# Designing a minibinder for an Alteromonas chalcone isomerase family protein

How can one small protein cover both oily rings and charged side chains? This site on an Alteromonas chalcone isomerase family protein has aromatic residues on strands and loops, beside a helical surface of acids and bases. Rings generally favor burial, while charges need water or a partner.

Target sequence: MKKRSRITVIGLFFFGFLMNNNAYANKAVVEEHIGGAEVVGEARFEYFFWDVYDVKLYTPNGEYDPNGAFALSLTYLRDFDGRDIAERSVKEMRKQGQNDSAKLDDWLAQMSSIFPDVKEGQTLTGIAHKDSGHARFFLEDKQIGLVEDEEFTQAFFDIWLGEKTSEPKLRKRLLNR

Starting binder, 64 residues: MNLNSYITEKEAIEFGDFMIPNPKDFKKLKKLIKKLFKKKGSPEIRIKEFVKLFMKFEKERKAQ

Predicted complex (target, then binder):
Amino acid sequence: MKKRSRITVIGLFFFGFLMNNNAYANKAVVEEHIGGAEVVGEARFEYFFWDVYDVKLYTPNGEYDPNGAFALSLTYLRDFDGRDIAERSVKEMRKQGQNDSAKLDDWLAQMSSIFPDVKEGQTLTGIAHKDSGHARFFLEDKQIGLVEDEEFTQAFFDIWLGEKTSEPKLRKRLLNR
Amino acid sequence: MNLNSYITEKEAIEFGDFMIPNPKDFKKLKKLIKKLFKKKGSPEIRIKEFVKLFMKFEKERKAQ
């Protein structure tokens, strides 16, 4: 009879599955949208005495192609207002050479509309579709925005992955180099 | 994190610039940082003292 041995096996498997539920959901969102979800690299972003977030770079096959599809999943280690995330993003884009103020104002408005306040433990995922055609955003497994703008997509993900990033050690770890 | 370590005025301003991306809010924080270091009369202060100032600023900024 299926009694104690099956219940024990199911219980152990079910318990382990629940403990990894957020990681599974984030990977599944990426896989659904880019056809695979292999981790290229990951790192913890620290600033002075703050741990800020853990970040993973996903690609369909584990190899990064800047013109291909990829995703960044940021699991926050402290709370941030969505407005501050959007304003930080614009500040980093400007540091990398984006100087069109009208464009930056438009992008700030879109990001402020998309990015929620995040709490410690929550994951914000950005997906760059092939040829940087658009950027899709998720809070956990729920889509929260879509920006159909190639220039935005390149500028946004270059914050972490561009050669002019203000965090070159973080980039190196994300690219597993 | 070691809250008993020290932070310079330059480092505190850099931290504030990173944490407070809004320019008007950062300008207010920067003035408070400069006032704190002037009052202490030292090129560095304990991180614990800076964190007190920063957390108070954040609480007041977000309440508005």

All structures here are computed, and each mutation's effect is deduced from a modelled interface rather than measured. Every mutant is made from and compared with the parent, the best design so far. Mutations are always in the binder, and target residues are labelled as such.

## E11->Q/D17->N/F54->Y/K62->E

In binder helix 1, E11 touches target F48 and D17 pairs with target K91. In helix 3, F54 grazes target W50 and K62 pairs with target D81. Suppose someone swaps in these mutations: is that a predicted upgrade for binding?

Result: No, a downgrade. Binder N17 still hydrogen-bonds to target K91, but both salt bridges disappear, which probably contributes.

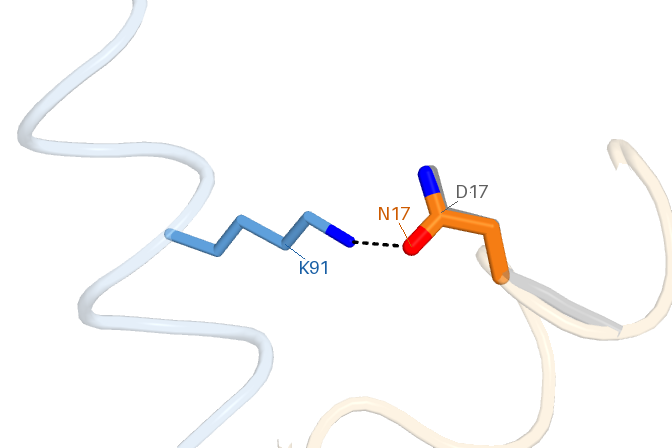
D17->N beside target K91, with the old side chain gray, the new one orange and the target blue. Each close-up shows one of several predicted models, with close polar atoms joined by dashes; the discussion ignores those that don't recur across predictions.

## D17->E/F18->M/F50->M

Next to binder D17, F18 rests against target F45, Y47 and R88. In helix 3, F50 meets target F49. May I ask whether these mutations are bad news for predicted binding?

Result: Yes, very bad news. No reliable pose emerges, so the cause is uncertain, although flexible methionine may replace a flat ring poorly.

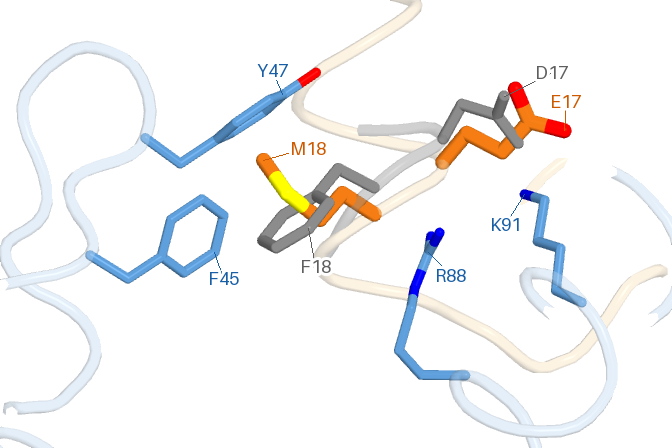
F18->M/D17->E laid onto the parent's pose, near target F45, Y47, R88 and K91.

## E14->M/F18->L/M19->D/M55->I

Flanking binder F18 in helix 1, E14 touches target F48 and M19 lies against target W50 and F80. Binder M55 skims target W50. Is predicted binding gained or reduced?

Result: Greatly reduced. The binder's placement becomes uncertain. Putting aspartate's charge among aromatic rings is one plausible cost.

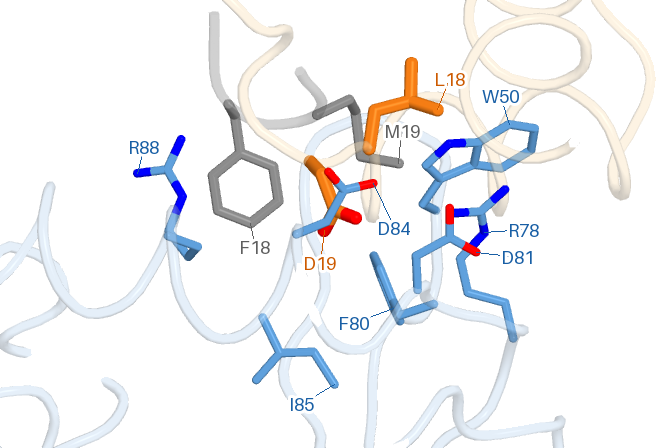
F18->L/M19->D laid onto the parent's pose, near target W50, F80, D84 and R88.

## M55->Q/R61->I/K62->E

Beyond M55 in helix 3, binder R61 and K62 form salt bridges with target D84 and D81, respectively. Are these mutations expected to increase affinity?

Result: No, a large decrease is expected. There is no dependable pose, but removing two positive charges and adding a negative one likely suits this acidic patch badly.

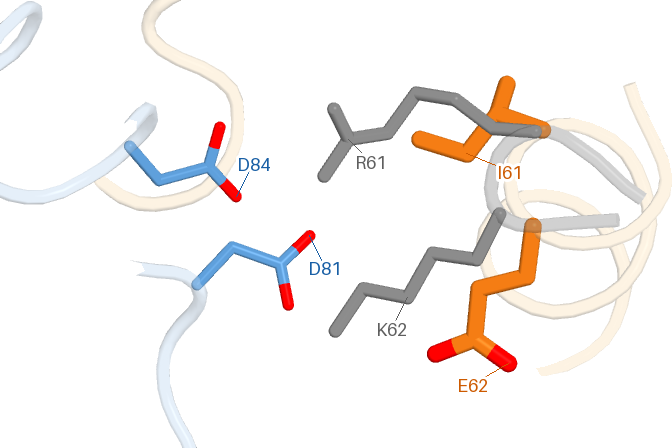
R61->I/K62->E with target D81 and D84.

## F18->M/F54->I/R61->Q/K62->R

Binder F18 contacts target F45, Y47 and R88, F54 brushes target W50, and binder R61 and K62 pair with target aspartates. Would you classify predicted binding as increased, decreased or unchanged?

Result: Decreased. The new contacts are unresolved. Position 62 stays positive, so suspicion falls more on the lost rings and the lost charge at 61.

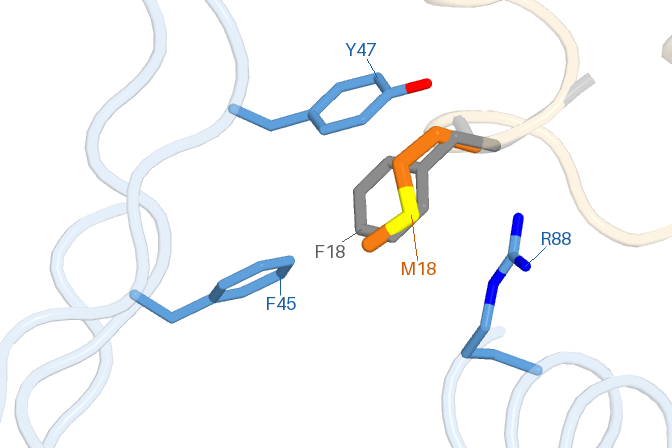
F18->M with target F45, Y47 and R88.

## M1->L/F50->N/M55->I

Binder M1, in the opening loop, leans on target F49 and W50. Binder F50 also meets target F49, while M55 grazes target W50. Suppose these mutations go in: is an upgrade in binding predicted?

Result: No, more of a wash, and the parent stays. The binder sits differently, with L1 just reaching target E46 and R173, N50 lacking a steady partner and I55 brushing target F49. That shift makes individual positions hard to judge.

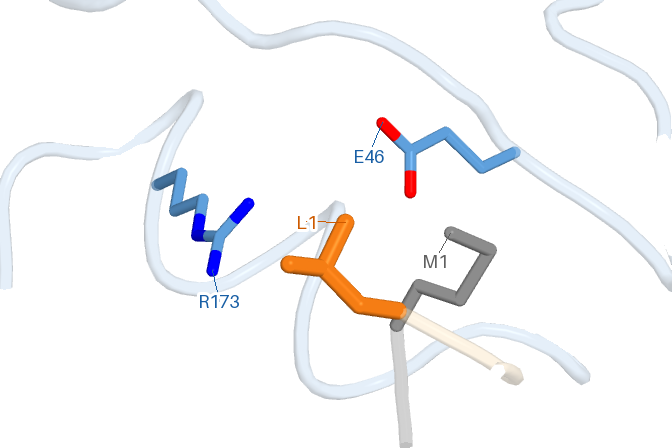
M1->L near target E46 and R173, with the parent laid onto the new pose.

## E11->T/N22->D/R61->K/K62->Q

Binder E11 touches target F48, loop residue N22 grazes target E87, and binder R61 and K62 pair with target aspartates. If I may ask, is this set bad news for predicted binding?

Result: Yes, it is bad news. Binder K61 bridges target D81 and D84, but Q62 only skims target D79. Binder D22 pairs with target R83 while approaching target E87, so repulsion may offset the new attractions.

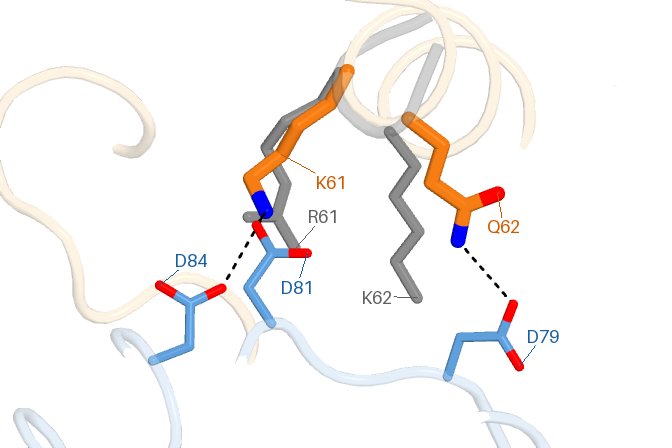
R61->K/K62->Q near target D79, D81 and D84, with the parent laid onto the new pose.

## E14->I/D17->Y/F18->M

Along helix 1, E14 meets target F48, D17 pairs with target K91, and F18 lies against target F45, Y47 and R88. Is modelled binding gained or reduced?

Result: Sharply reduced. No trustworthy arrangement appears. Losing an acid and a ring together may loosen the hold on both the charged and aromatic surfaces.

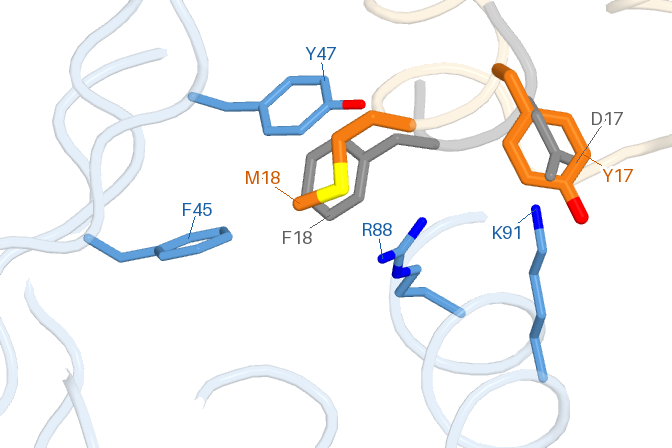
D17->Y/F18->M with target F45, Y47, R88 and K91.

## E11->Y/F15->R/F18->M/N22->E

Between E11 and F18 on helix 1, binder F15 nestles against target Y47, F48, F49 and W50. Binder N22 just reaches target E87. Is this combination expected to raise affinity?

Result: No, a steep fall is expected. The pose is uncertain, but trading two rings for arginine and methionine probably matches the aromatic cluster poorly.

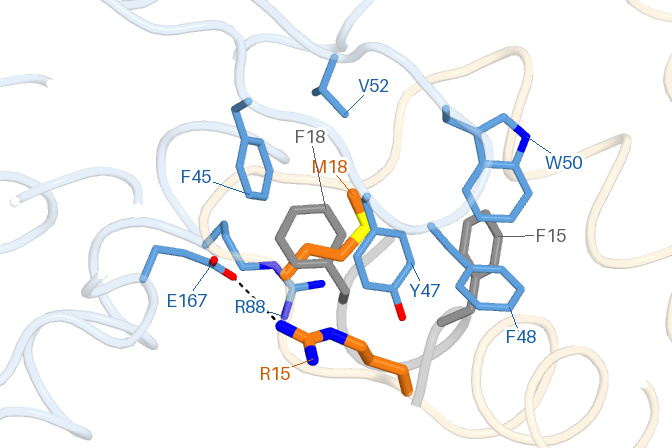
F15->R/F18->M with target F45, Y47, F48, W50 and R88.

## D17->E/M19->F/E49->D

Binder D17 forms a salt bridge with target K91, M19 touches target W50 and F80, and E49 in helix 3 has no steady target partner. Would you call predicted binding increased, decreased or unchanged?

Result: Greatly increased, and this mutant becomes the parent. Binder E17 forms salt bridges with target R88 and K91, while F19 adds target Y47 and V52 to its contacts. Elsewhere, binder N22 hydrogen-bonds to target E87 and F54 settles against target W50. A longer acid and a broad ring plausibly fit better, though no mutation is tested alone.

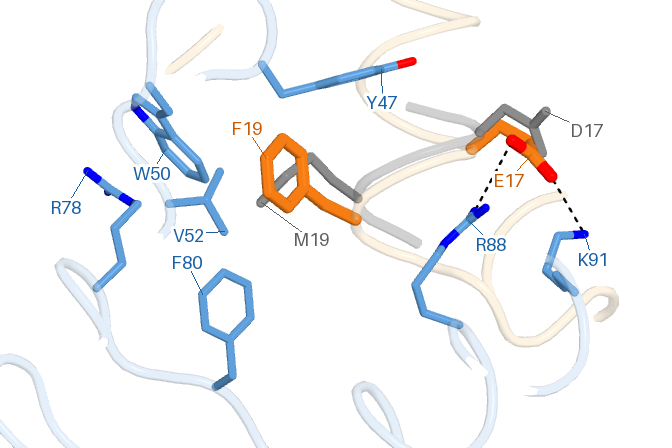
D17->E/M19->F with target Y47, W50, V52, F80, R88 and K91.

## S5->G/F19->M/L32->V/I47->P

Binder F19 now contacts target Y47, W50, V52 and F80, and I47 meets target F49. Binder S5 and L32 make no lasting target contact. Suppose we make these swaps: is that a predicted binding upgrade?

Result: No, a major downgrade. The binder cannot be placed reliably. Losing the ring at 19 may matter, but proline could also disrupt helix 3.

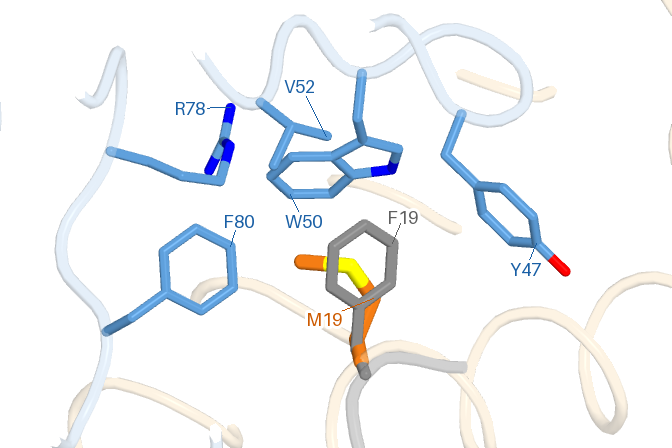
F19->M with target Y47, W50, V52 and F80.

## F18->A/P21->Y/N22->Y

Binder F18 touches target F45, Y47 and R88. In the following loop, P21 rests on target D84, E87 and R88, and N22 hydrogen-bonds to target E87. May I ask if this is bad news for modelled binding?

Result: Yes, very bad news. Binder A18 retains only target Y47, Y21 shifts toward target V90 and L108, and Y22 loses the hydrogen bonds. Binder E17 also loses its salt bridge with target K91. The added bulk apparently cannot compensate.

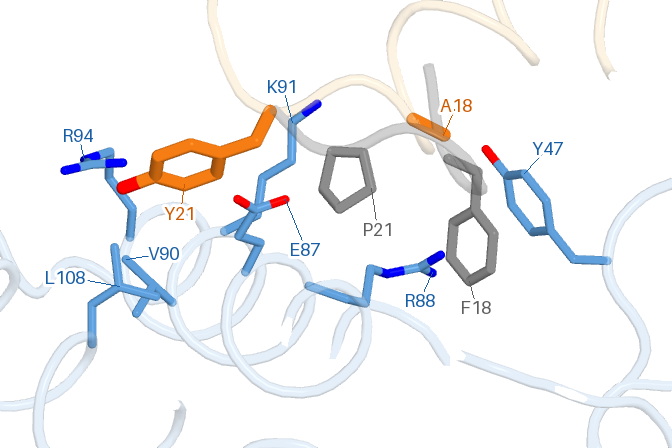
F18->A/P21->Y with target Y47, E87, R88, V90 and L108.

## E17->K/F19->M/K59->E

Binder E17 pairs with target R88 and K91, F19 sits among the target's rings, and K59 in helix 3 has no steady target contact. Is predicted binding gained or reduced?

Result: Heavily reduced. No convincing pose remains. Lysine at 17 would face two positive residues, likely compounding the loss of the ring.

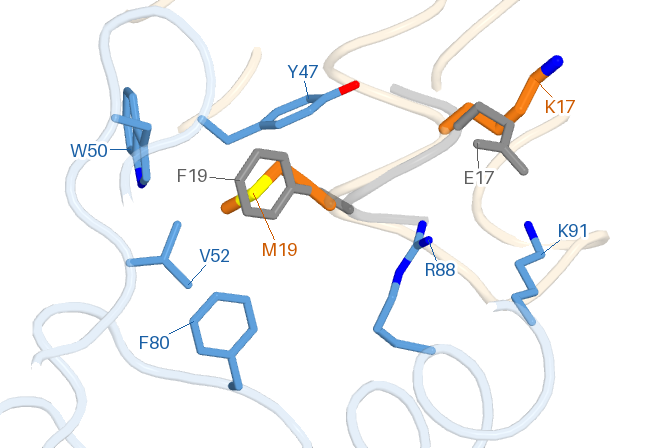
E17->K/F19->M with target Y47, W50, F80, R88 and K91.

## M1->Q/E14->Q/M55->L/E58->D

In this parent, M1 has no steady target partner, E14 touches target F48, M55 touches target W50, and E58 lies near the like-charged target D84. Are these mutations expected to increase affinity?

Result: Yes, an increase is expected, and this mutant becomes the parent. Binder Q1 hydrogen-bonds to the backbone of target F49. Binder Q14 and L55 keep the earlier contacts, and D58 remains near target D84. The new bond may help, but its share is unknown.

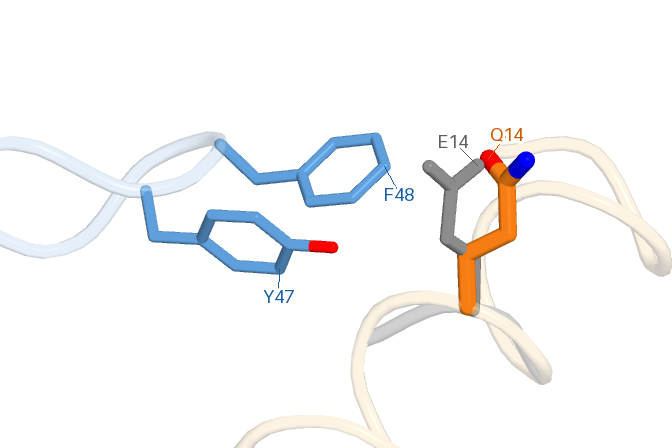
E14->Q with target Y47 and F48.

## Q14->M/I47->F/F54->L/K62->E

Binder Q14, I47 and F54 touch target F48, F49 and W50, respectively, while K62 pairs with target D81. How would you classify predicted binding: increased, decreased or unchanged?

Result: Strongly decreased. The first three positions keep their partners, but binder E62 now faces the negative target D81. Binder F18 and N22 also lose backbone hydrogen bonds. Charge reversal is a likely contributor.

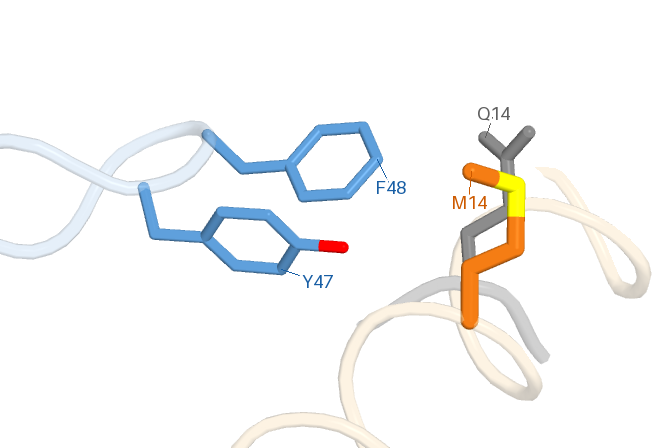
Q14->M with target Y47 and F48.

## E11->Y/F18->Q/P21->R

Binder E11 meets target F48, F18 spans target F45, Y47 and R88, and P21 rests on the target's charged helical surface. Suppose these are swapped: would predicted binding get an upgrade?

Result: No, a severe downgrade. Placement is unreliable. Polar glutamine probably replaces the ring poorly, and arginine may not fit where compact proline sits.

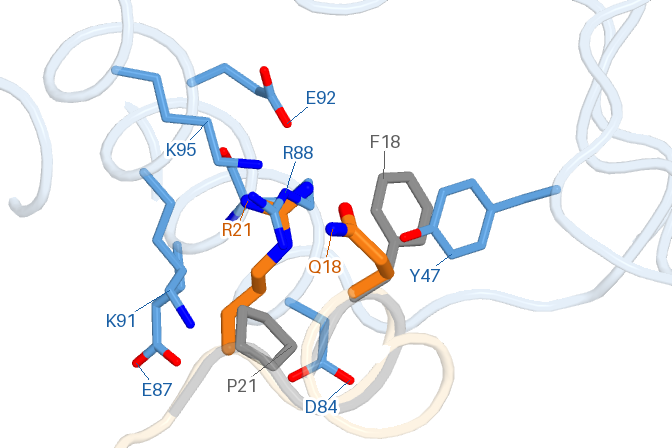
F18->Q/P21->R laid onto the parent's pose, near target Y47, D84, E87 and R88.

## F15->L/F19->R/F50->Q/R61->Y

Binder F15, F19 and F50 all contact the target's aromatic cluster, while R61 pairs with target D84 near target R83. Might I ask whether these mutations are bad news for predicted binding?

Result: Yes, very bad news. Binder L15 still contacts the cluster, but R19 exchanges its packing for a hydrogen bond to the backbone of target D79. Binder Q50 makes only glancing contact, and Y61 hydrogen-bonds to target R83. These bonds seem poor replacements for nonpolar burial and a salt bridge.

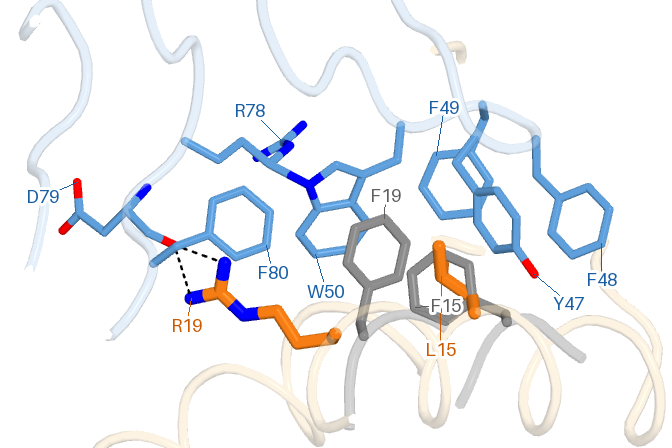
F15->L/F19->R with target Y47, F48, F49, W50, D79 and F80.

## I7->K/Q14->R/E17->V/K62->Q

Binder I7, on a strand, grazes target F49, and Q14 touches target F48. Binder E17 and K62 pair with target K91 and D81. Is computed binding gained or reduced?

Result: Much reduced. The pose is unresolved, but neither valine nor glutamine can keep a salt bridge, which may explain part of the loss.

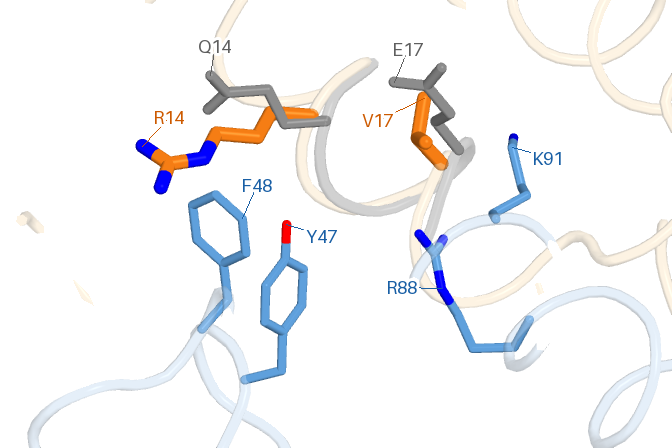
Q14->R/E17->V laid onto the parent's pose, near target Y47, F48, R88 and K91.

## What this target wants from a binder

The best design combines D17->E/M19->F/E49->D with M1->Q/E14->Q/M55->L/E58->D. It has a confidently modelled interface and is predicted to bind far better than the start.

Final sequence: QNLNSYITEKEAIQFGEFFIPNPKDFKKLKKLIKKLFKKKGSPEIRIKDFVKLFLKFDKERKAQ

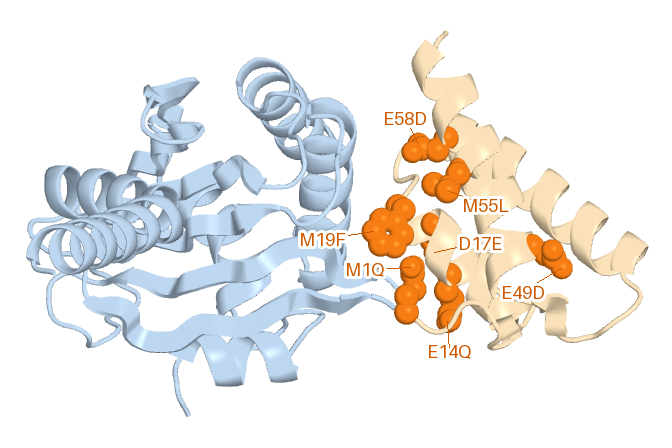
The final complex, with the target pale blue, the binder pale orange and side chains that differ from the start as orange spheres.

Because mutations come in groups, each position's preference is an inference. The predictions favor an aromatic face on helix 1, with binder F15, F18 and F19 covering the target's rings. Every mutant replacing F18 or F19 fares worse. Nonpolar binder I47, F50, V51, F54 and L55 add contacts from helix 3 to target F49 and W50.

Around that core, the predictions favor complementary polar groups: glutamate at binder 17 for target K91, and positive side chains at binder 61 and 62 for target D84 and D81. Binder P21 fits compactly against the charged surface, while N22 and Q1 supply hydrogen bonds.

The predictions argue against removing the rings of helix 1, placing charges at binder 15 or 19, and neutralizing or reversing the charges at binder 17, 61 and 62.